User: What surface does this nanobody cover on its target, a putative kinase from Rhodobacterales?

Target: MSAPMHSEKLREGLQALRDGFLERVTARCLAIEGILAELDGSDEGHVAEADREAIQQHAHKTAGVAATFGFSVLGEKALAVEQLMTRADGTLPWSVARPEIEALLDEMEDALDEFS

Starting nanobody: EVQLVESGGGLVQAGGSLRLFCAASGFLLSEYITAWLRQAPGKRREWVALILPSGNPFYADSVKDRFTISRDNAKNTVSLQMNSLKPEDTAIYFCARRARGEPSLWGQGTQVTVSS

Co-folded model of the target and the binder:
Amino acid sequence: MSAPMHSEKLREGLQALRDGFLERVTARCLAIEGILAELDGSDEGHVAEADREAIQQHAHKTAGVAATFGFSVLGEKALAVEQLMTRADGTLPWSVARPEIEALLDEMEDALDEFS
Amino acid sequence: EVQLVESGGGLVQAGGSLRLFCAASGFLLSEYITAWLRQAPGKRREWVALILPSGNPFYADSVKDRFTISRDNAKNTVSLQMNSLKPEDTAIYFCARRARGEPSLWGQGTQVTVSS
């Protein structure tokens, strides 16, 4: 086998892994949007435990591999959200949480746009 | 002012098709991410499909190959063609626009009911 054919198979494999990651980013972006939609535009109140846990898990999984696939800023924003949710003690206001979550969503959108 | 209005919902038998429409006023859909989400009774909203400003579409695994999102820039509408409908597709379907740095704009939703 020639070196060009070996390199092409490796490139194809890495592209498939990256595409799979971005499909998962799509799913997590809209899952988080679904949580924010229940607020109906209001930042009143605190982040409920179910929402905290869901957002933490979405952010954790995004952060875990984002930098490996060339999405370093996405990884940074995902880590920030994960850490915020991990440290929350039931008193975290949505007015504090939402700006960080929106920054993560912005980077998810940028990653999807870059893929295309 | 700025507004999204969904239409095209209704009652359909399993295996059937429906086409939903989302009309925007006050802004151009081609400048934003537009998404379809759905909410079944007692459940959170879940993403279904999104279309980027570039026109690239993304889908939830549960609707891949059955649903098609598209945008008509001349009419300033986004549509969702839903084929091979299943009872589990029964939900209120919402159109949403995501703008960087702002909460998402939502329509009021359109009911889709799939009977067996």

Reply: It covers a largely helical face. On the target, T26, A27, L30 and A37 form an uncharged patch, with acidic residues such as E33, D106, E109 and D110 alongside. Numbering is sequential along each chain, with no antibody scheme. All structures and outcomes here are computed, not measured.

User: Is F58L+E102Q likely to strengthen binding?

Reply: No, it probably weakens it. The binder's F58, in CDR2, rests against target T26, while its E102, in CDR3, has no steady partner. The mutant cannot be placed reliably on the target, and neither edit can be singled out as the cause.

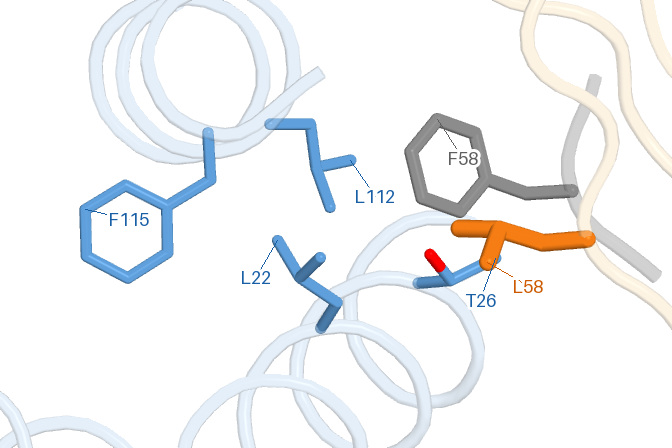
F58L near target L22, T26, L112 and F115, with the old side chain gray, the new one orange and target residues blue. The close-ups each come from a single predicted structure, whose polar contacts are dashed; a bond that most other predictions lack is treated as absent in the text.

User: Is the L52N mutant predicted to bind more strongly than the best design so far, still the starting one?

Reply: No, more weakly. The binder's L52, in CDR2, only grazes target L112 and S116, and the mutant's position is uncertain. A polar amide may suit the neighborhood of a leucine poorly, though such faint contacts explain little.

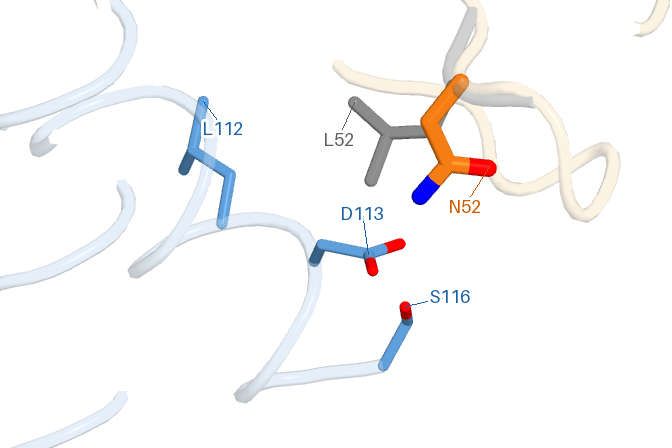
L52N laid onto the earlier design's pose, with target L112, D113 and S116.

User: How does L50S change affinity for the target?

Reply: It probably lowers it. The binder's L50, also in CDR2, lies against target T26 and L30. No dependable binding arrangement emerges with serine, which is presumably too small and polar to cover that patch.

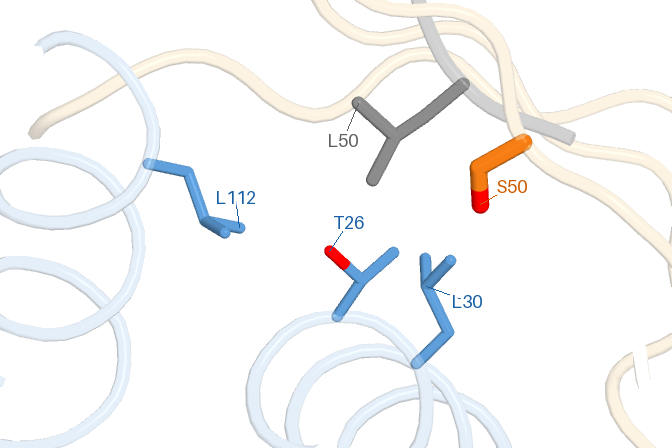
L50S with target T26, L30 and L112.

User: Is F58V likely to strengthen binding?

Reply: No, it probably weakens it greatly. The binder's phenylalanine reaches target T26, whereas the valine mutant has no trustworthy placement. Valine is hydrophobic too, but it is short and branches close to the backbone, so it may lack the reach.

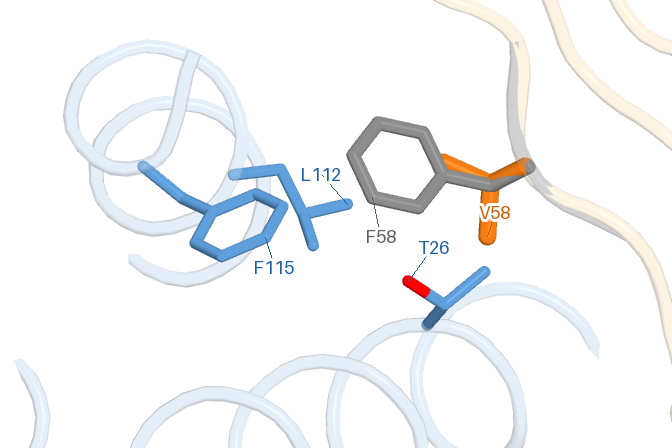
F58V laid onto the earlier design's pose, with target T26, L112 and F115.

User: Is the R100K mutant a stronger binder than the best design so far?

Reply: No, it is predicted to be about equivalent. The binder's R100, in CDR3, leans on target D106, hydrogen-bonds to its backbone and forms a salt bridge with D110. Lysine keeps that bridge and lies along both aspartates. The old hydrogen bond goes, but the binder's backbone now bonds to target E109 from position 100 and to D106 from G101. Either long, positive side chain seems to serve, and arginine stays.

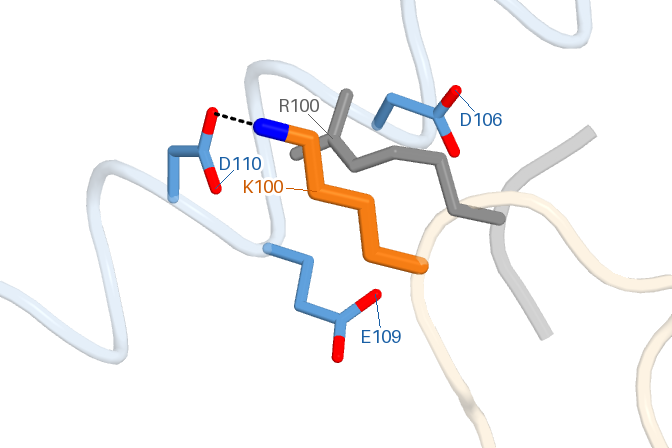
R100K with target D106, E109 and D110.

User: How does R98P change affinity?

Reply: It probably lowers it. The binder's R98, in CDR3, forms salt bridges with target E33, E102, D106 and E109, touches L105 and hydrogen-bonds to its backbone. Proline meets only target L30. The nanobody shifts, and its R100 leaves target D106 for D113. Losing a positive charge amid so many carboxylates is a likely cause.

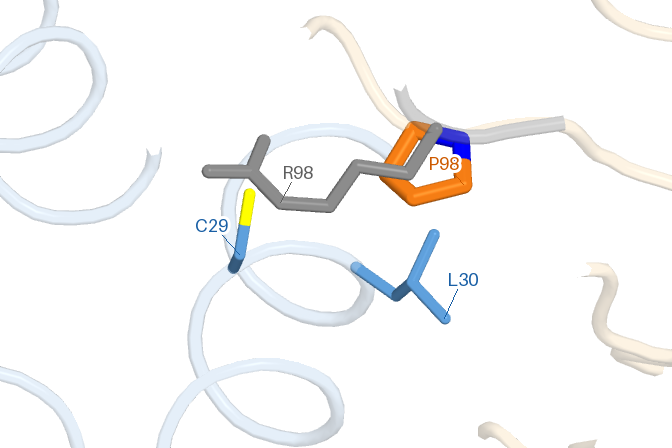
R98P with target C29 and L30, the old binder laid onto the new pose.

User: Is R100L likely to strengthen binding?

Reply: No, it probably weakens it severely. Leucine can reproduce neither the binder arginine's salt bridge with target D110 nor its hydrogen bond to D106, and the modelled complex is unreliable. Since lysine is tolerated, charge looks important here.

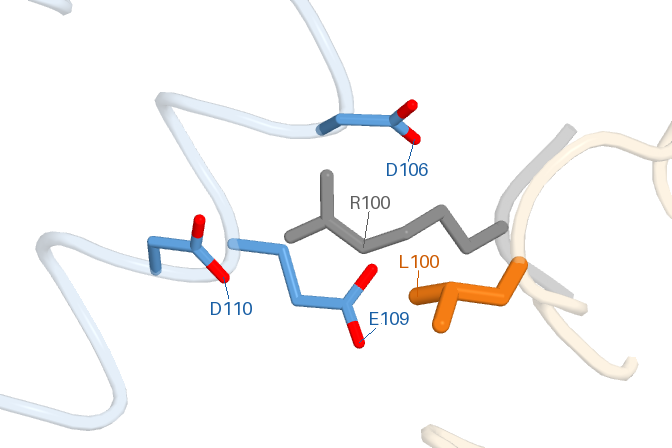
R100L laid onto the earlier design's pose, with target D106, E109 and D110.

User: Is the P53K mutant a stronger binder than the best design so far?

Reply: Yes, it is predicted to be much stronger. The binder's P53, in CDR2, makes no lasting contact, but lysine extends to target D113 and forms a salt bridge. The binder's R100 also settles against target D110, and its G101 backbone hydrogen-bonds to D106. Pairing with a previously unused acid plausibly drives the gain. P53K is carried forward into the best design so far.

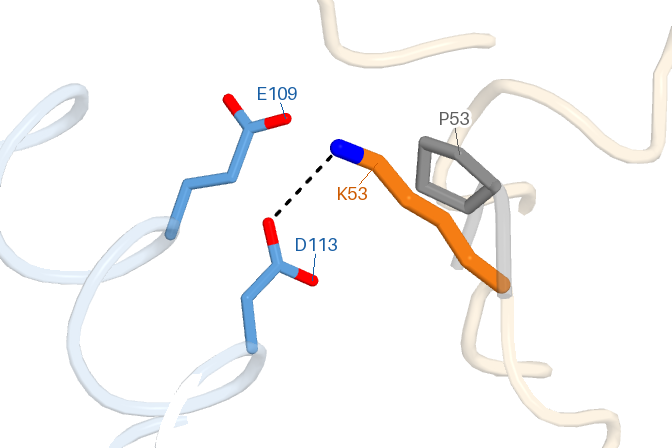
P53K with target E109 and D113.

User: How does F58N change that design's affinity?

Reply: It probably lowers it sharply. In this design the binder's F58 sits against target L22 and E23, while asparagine hardly brushes E23. The binder's I33, W47 and L52 lose contact with target E109, T26 and L112, respectively, although its R98 gains contacts with C29 and the L105 backbone. Together with valine, this suggests that position 58 needs a sizable nonpolar side chain.

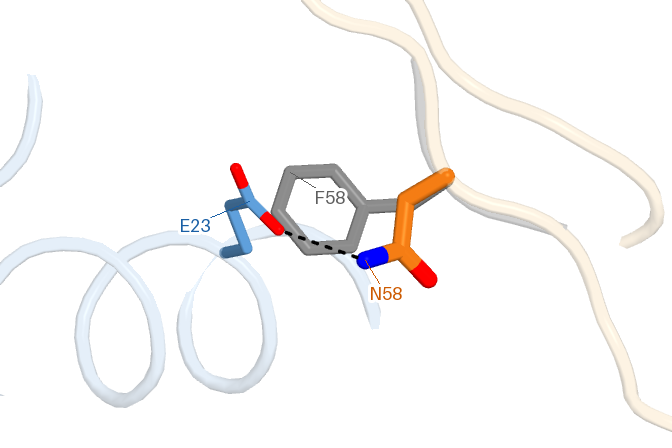
F58N with target E23, the old binder laid onto the new pose.

User: Is R98Y likely to strengthen binding?

Reply: No, it probably weakens it greatly. The binder's arginine sits among target E33, E102, D106 and E109, and with tyrosine no convincing complex is predicted. A neutral ring, even one bearing a hydroxyl, is unlikely to satisfy that concentration of negative charge.

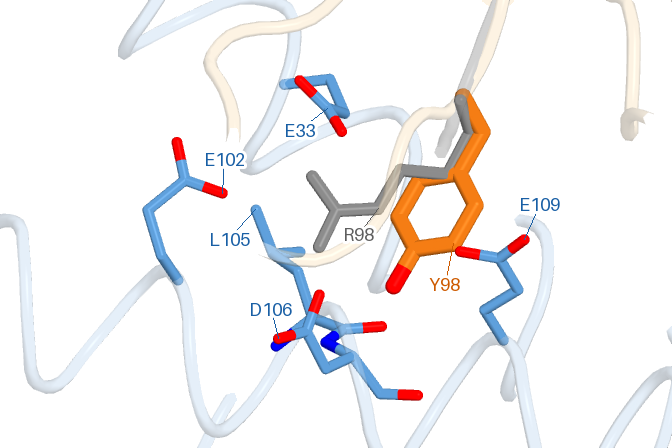
R98Y laid onto the earlier design's pose, with target E33, E102, L105, D106 and E109.

User: Is the R100F mutant a stronger binder than the best design so far?

Reply: No, it is expected to be far weaker. The binder's R100 now pairs with target E107 as well as D110. Phenylalanine lies against D106, E109 and D110 but loses those salt bridges and the hydrogen bond to D106. The binder's I33, W47 and L52 also lose contacts, despite new ones from its L52 to target L22 and its F58 to D19. Filling the space apparently cannot replace the charge.

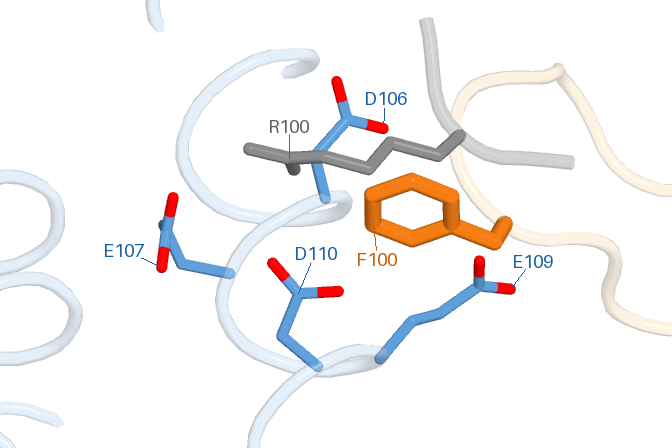
R100F with target D106, E107, E109 and D110.

User: How does Y32H change affinity?

Reply: It probably raises it. Neither tyrosine nor histidine at this CDR1 position of the binder touches the target steadily, so the contacts do not explain the gain. Y32H joins P53K in the best design so far.

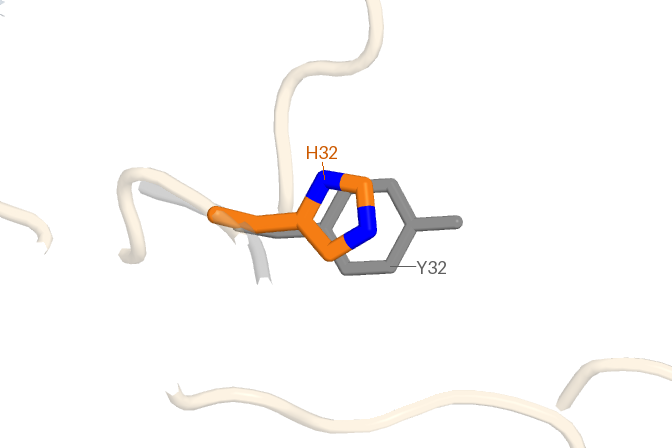
Y32H, with no target residue close enough to be drawn.

User: Is N56K+F58L likely to strengthen binding?

Reply: Yes, likely. In CDR2, the binder's N56 has no stable partner, whereas lysine forms a salt bridge with target D19 and rests against L22. Leucine at binder position 58 keeps phenylalanine's contacts with target L22 and T26 but gives up E23, and the binder's L52 now reaches L22 too. The added charge pair and retained nonpolar cover both make chemical sense, but neither edit can take the credit alone. Both are carried forward.

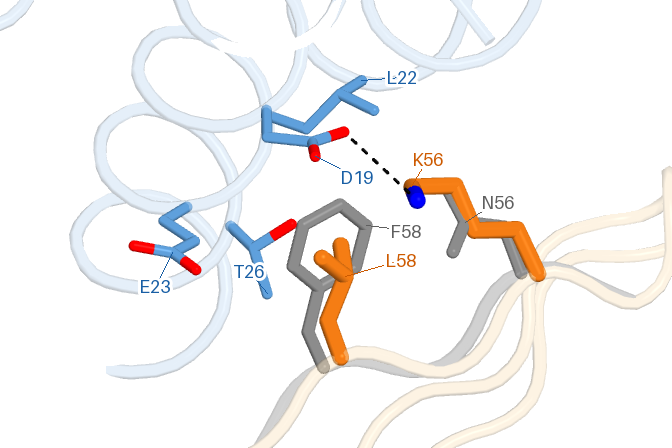
N56K+F58L with target D19, L22, E23 and T26.

User: Is the R98M+S104L mutant a stronger binder than the best design so far?

Reply: No, it is predicted to be far weaker. In the binder's CDR3, methionine trades R98's salt bridges for contact with target C29, L30, E109 and L112. Leucine replaces S104's hydrogen bond to target E33 with simple contact against L30 and E33. The nanobody moves, and its W47 leaves target T26. Stripping polar partners from the acids is a plausible cause, though each edit's share is unknown.

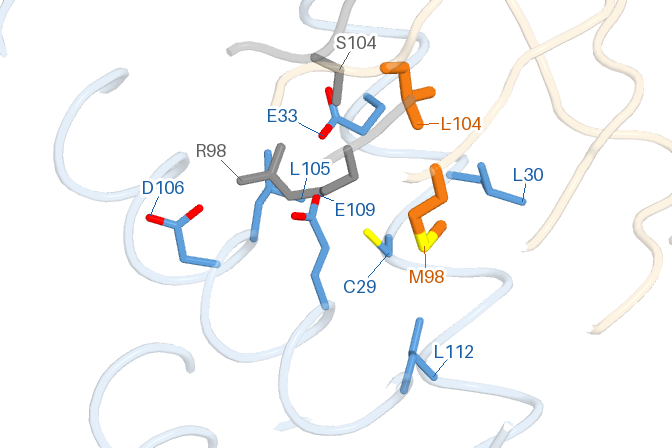
R98M+S104L with target C29, L30, E33, L105, D106, E109 and L112.

User: How does K53M+R98K change affinity?

Reply: It probably lowers it greatly. Methionine at binder position 53 loses the salt bridge with target D113. Lysine at 98 still pairs with target E33 and E109, but not with E102 or D106. The pose changes, and the binder's A35, R45 and W47 lose contact with target L30, A37 and T26, respectively. Arginine's broad charged tip may span these acids better than lysine's, but the lost D113 pairing could also account for the drop.

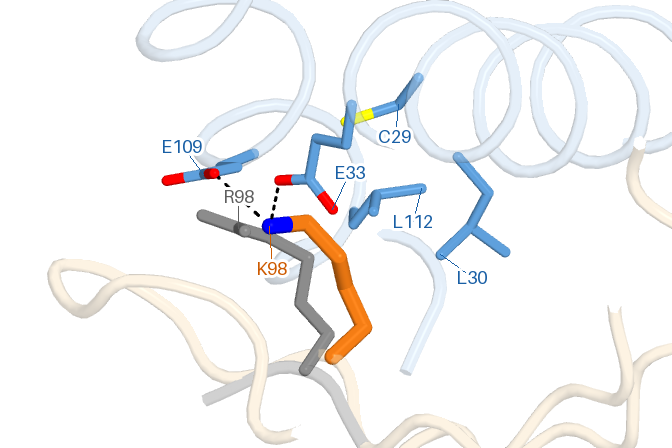
R98K with target C29, L30, E33, E109 and L112, the old binder laid onto the new pose.

User: Is S30G+P103S likely to strengthen binding?

Reply: No, it is probably neutral. Binder position 30, in CDR1, has no steady contact as either serine or glycine. In CDR3, the binder's P103 only skims the target's R98 and E102, and serine hydrogen-bonds to both. Those bonds may merely replace bonds to water, and the edits are not kept.

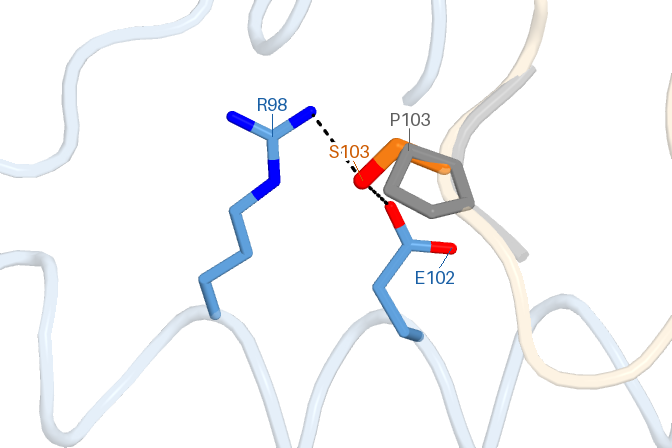
P103S with target R98 and E102.

User: Which design is best overall?

Reply: The one carrying Y32H+P53K+N56K+F58L. It is predicted to bind far better than the starting design, with a confidently modelled interface.

Final nanobody: EVQLVESGGGLVQAGGSLRLFCAASGFLLSEHITAWLRQAPGKRREWVALILKSGKPLYADSVKDRFTISRDNAKNTVSLQMNSLKPEDTAIYFCARRARGEPSLWGQGTQVTVSS

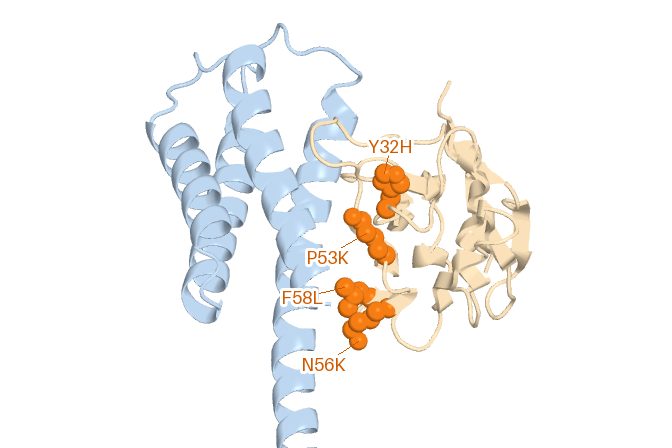
The whole final complex, with the target pale blue, the binder pale orange and side chains that differ from the start as orange spheres.

User: What does this target want from a binder?

Reply: The predictions favor positive charges set around a nonpolar patch. On the binder, they favor arginine at 98, facing target E33, E102, D106 and E109, and arginine or lysine at 100, facing D110. Lysine at 53 reaches target D113, and lysine at 56 reaches D19, though its benefit is seen only together with F58L.

Over target L22, T26 and L30, they favor substantial hydrophobic side chains on the binder: leucine at 50 and 52, and leucine or phenylalanine at 58. The binder's framework W47 adds to that cover, and its R44 and K64 pair with target D51 and E23, but none of these is tested by an edit. Histidine at binder position 32 is favored for reasons the contacts leave open.

The predictions disfavor uncharged replacements at binder positions 98 and 100, even bulky ones, as well as small polar residues at 50, 52 or 58 and valine at 58.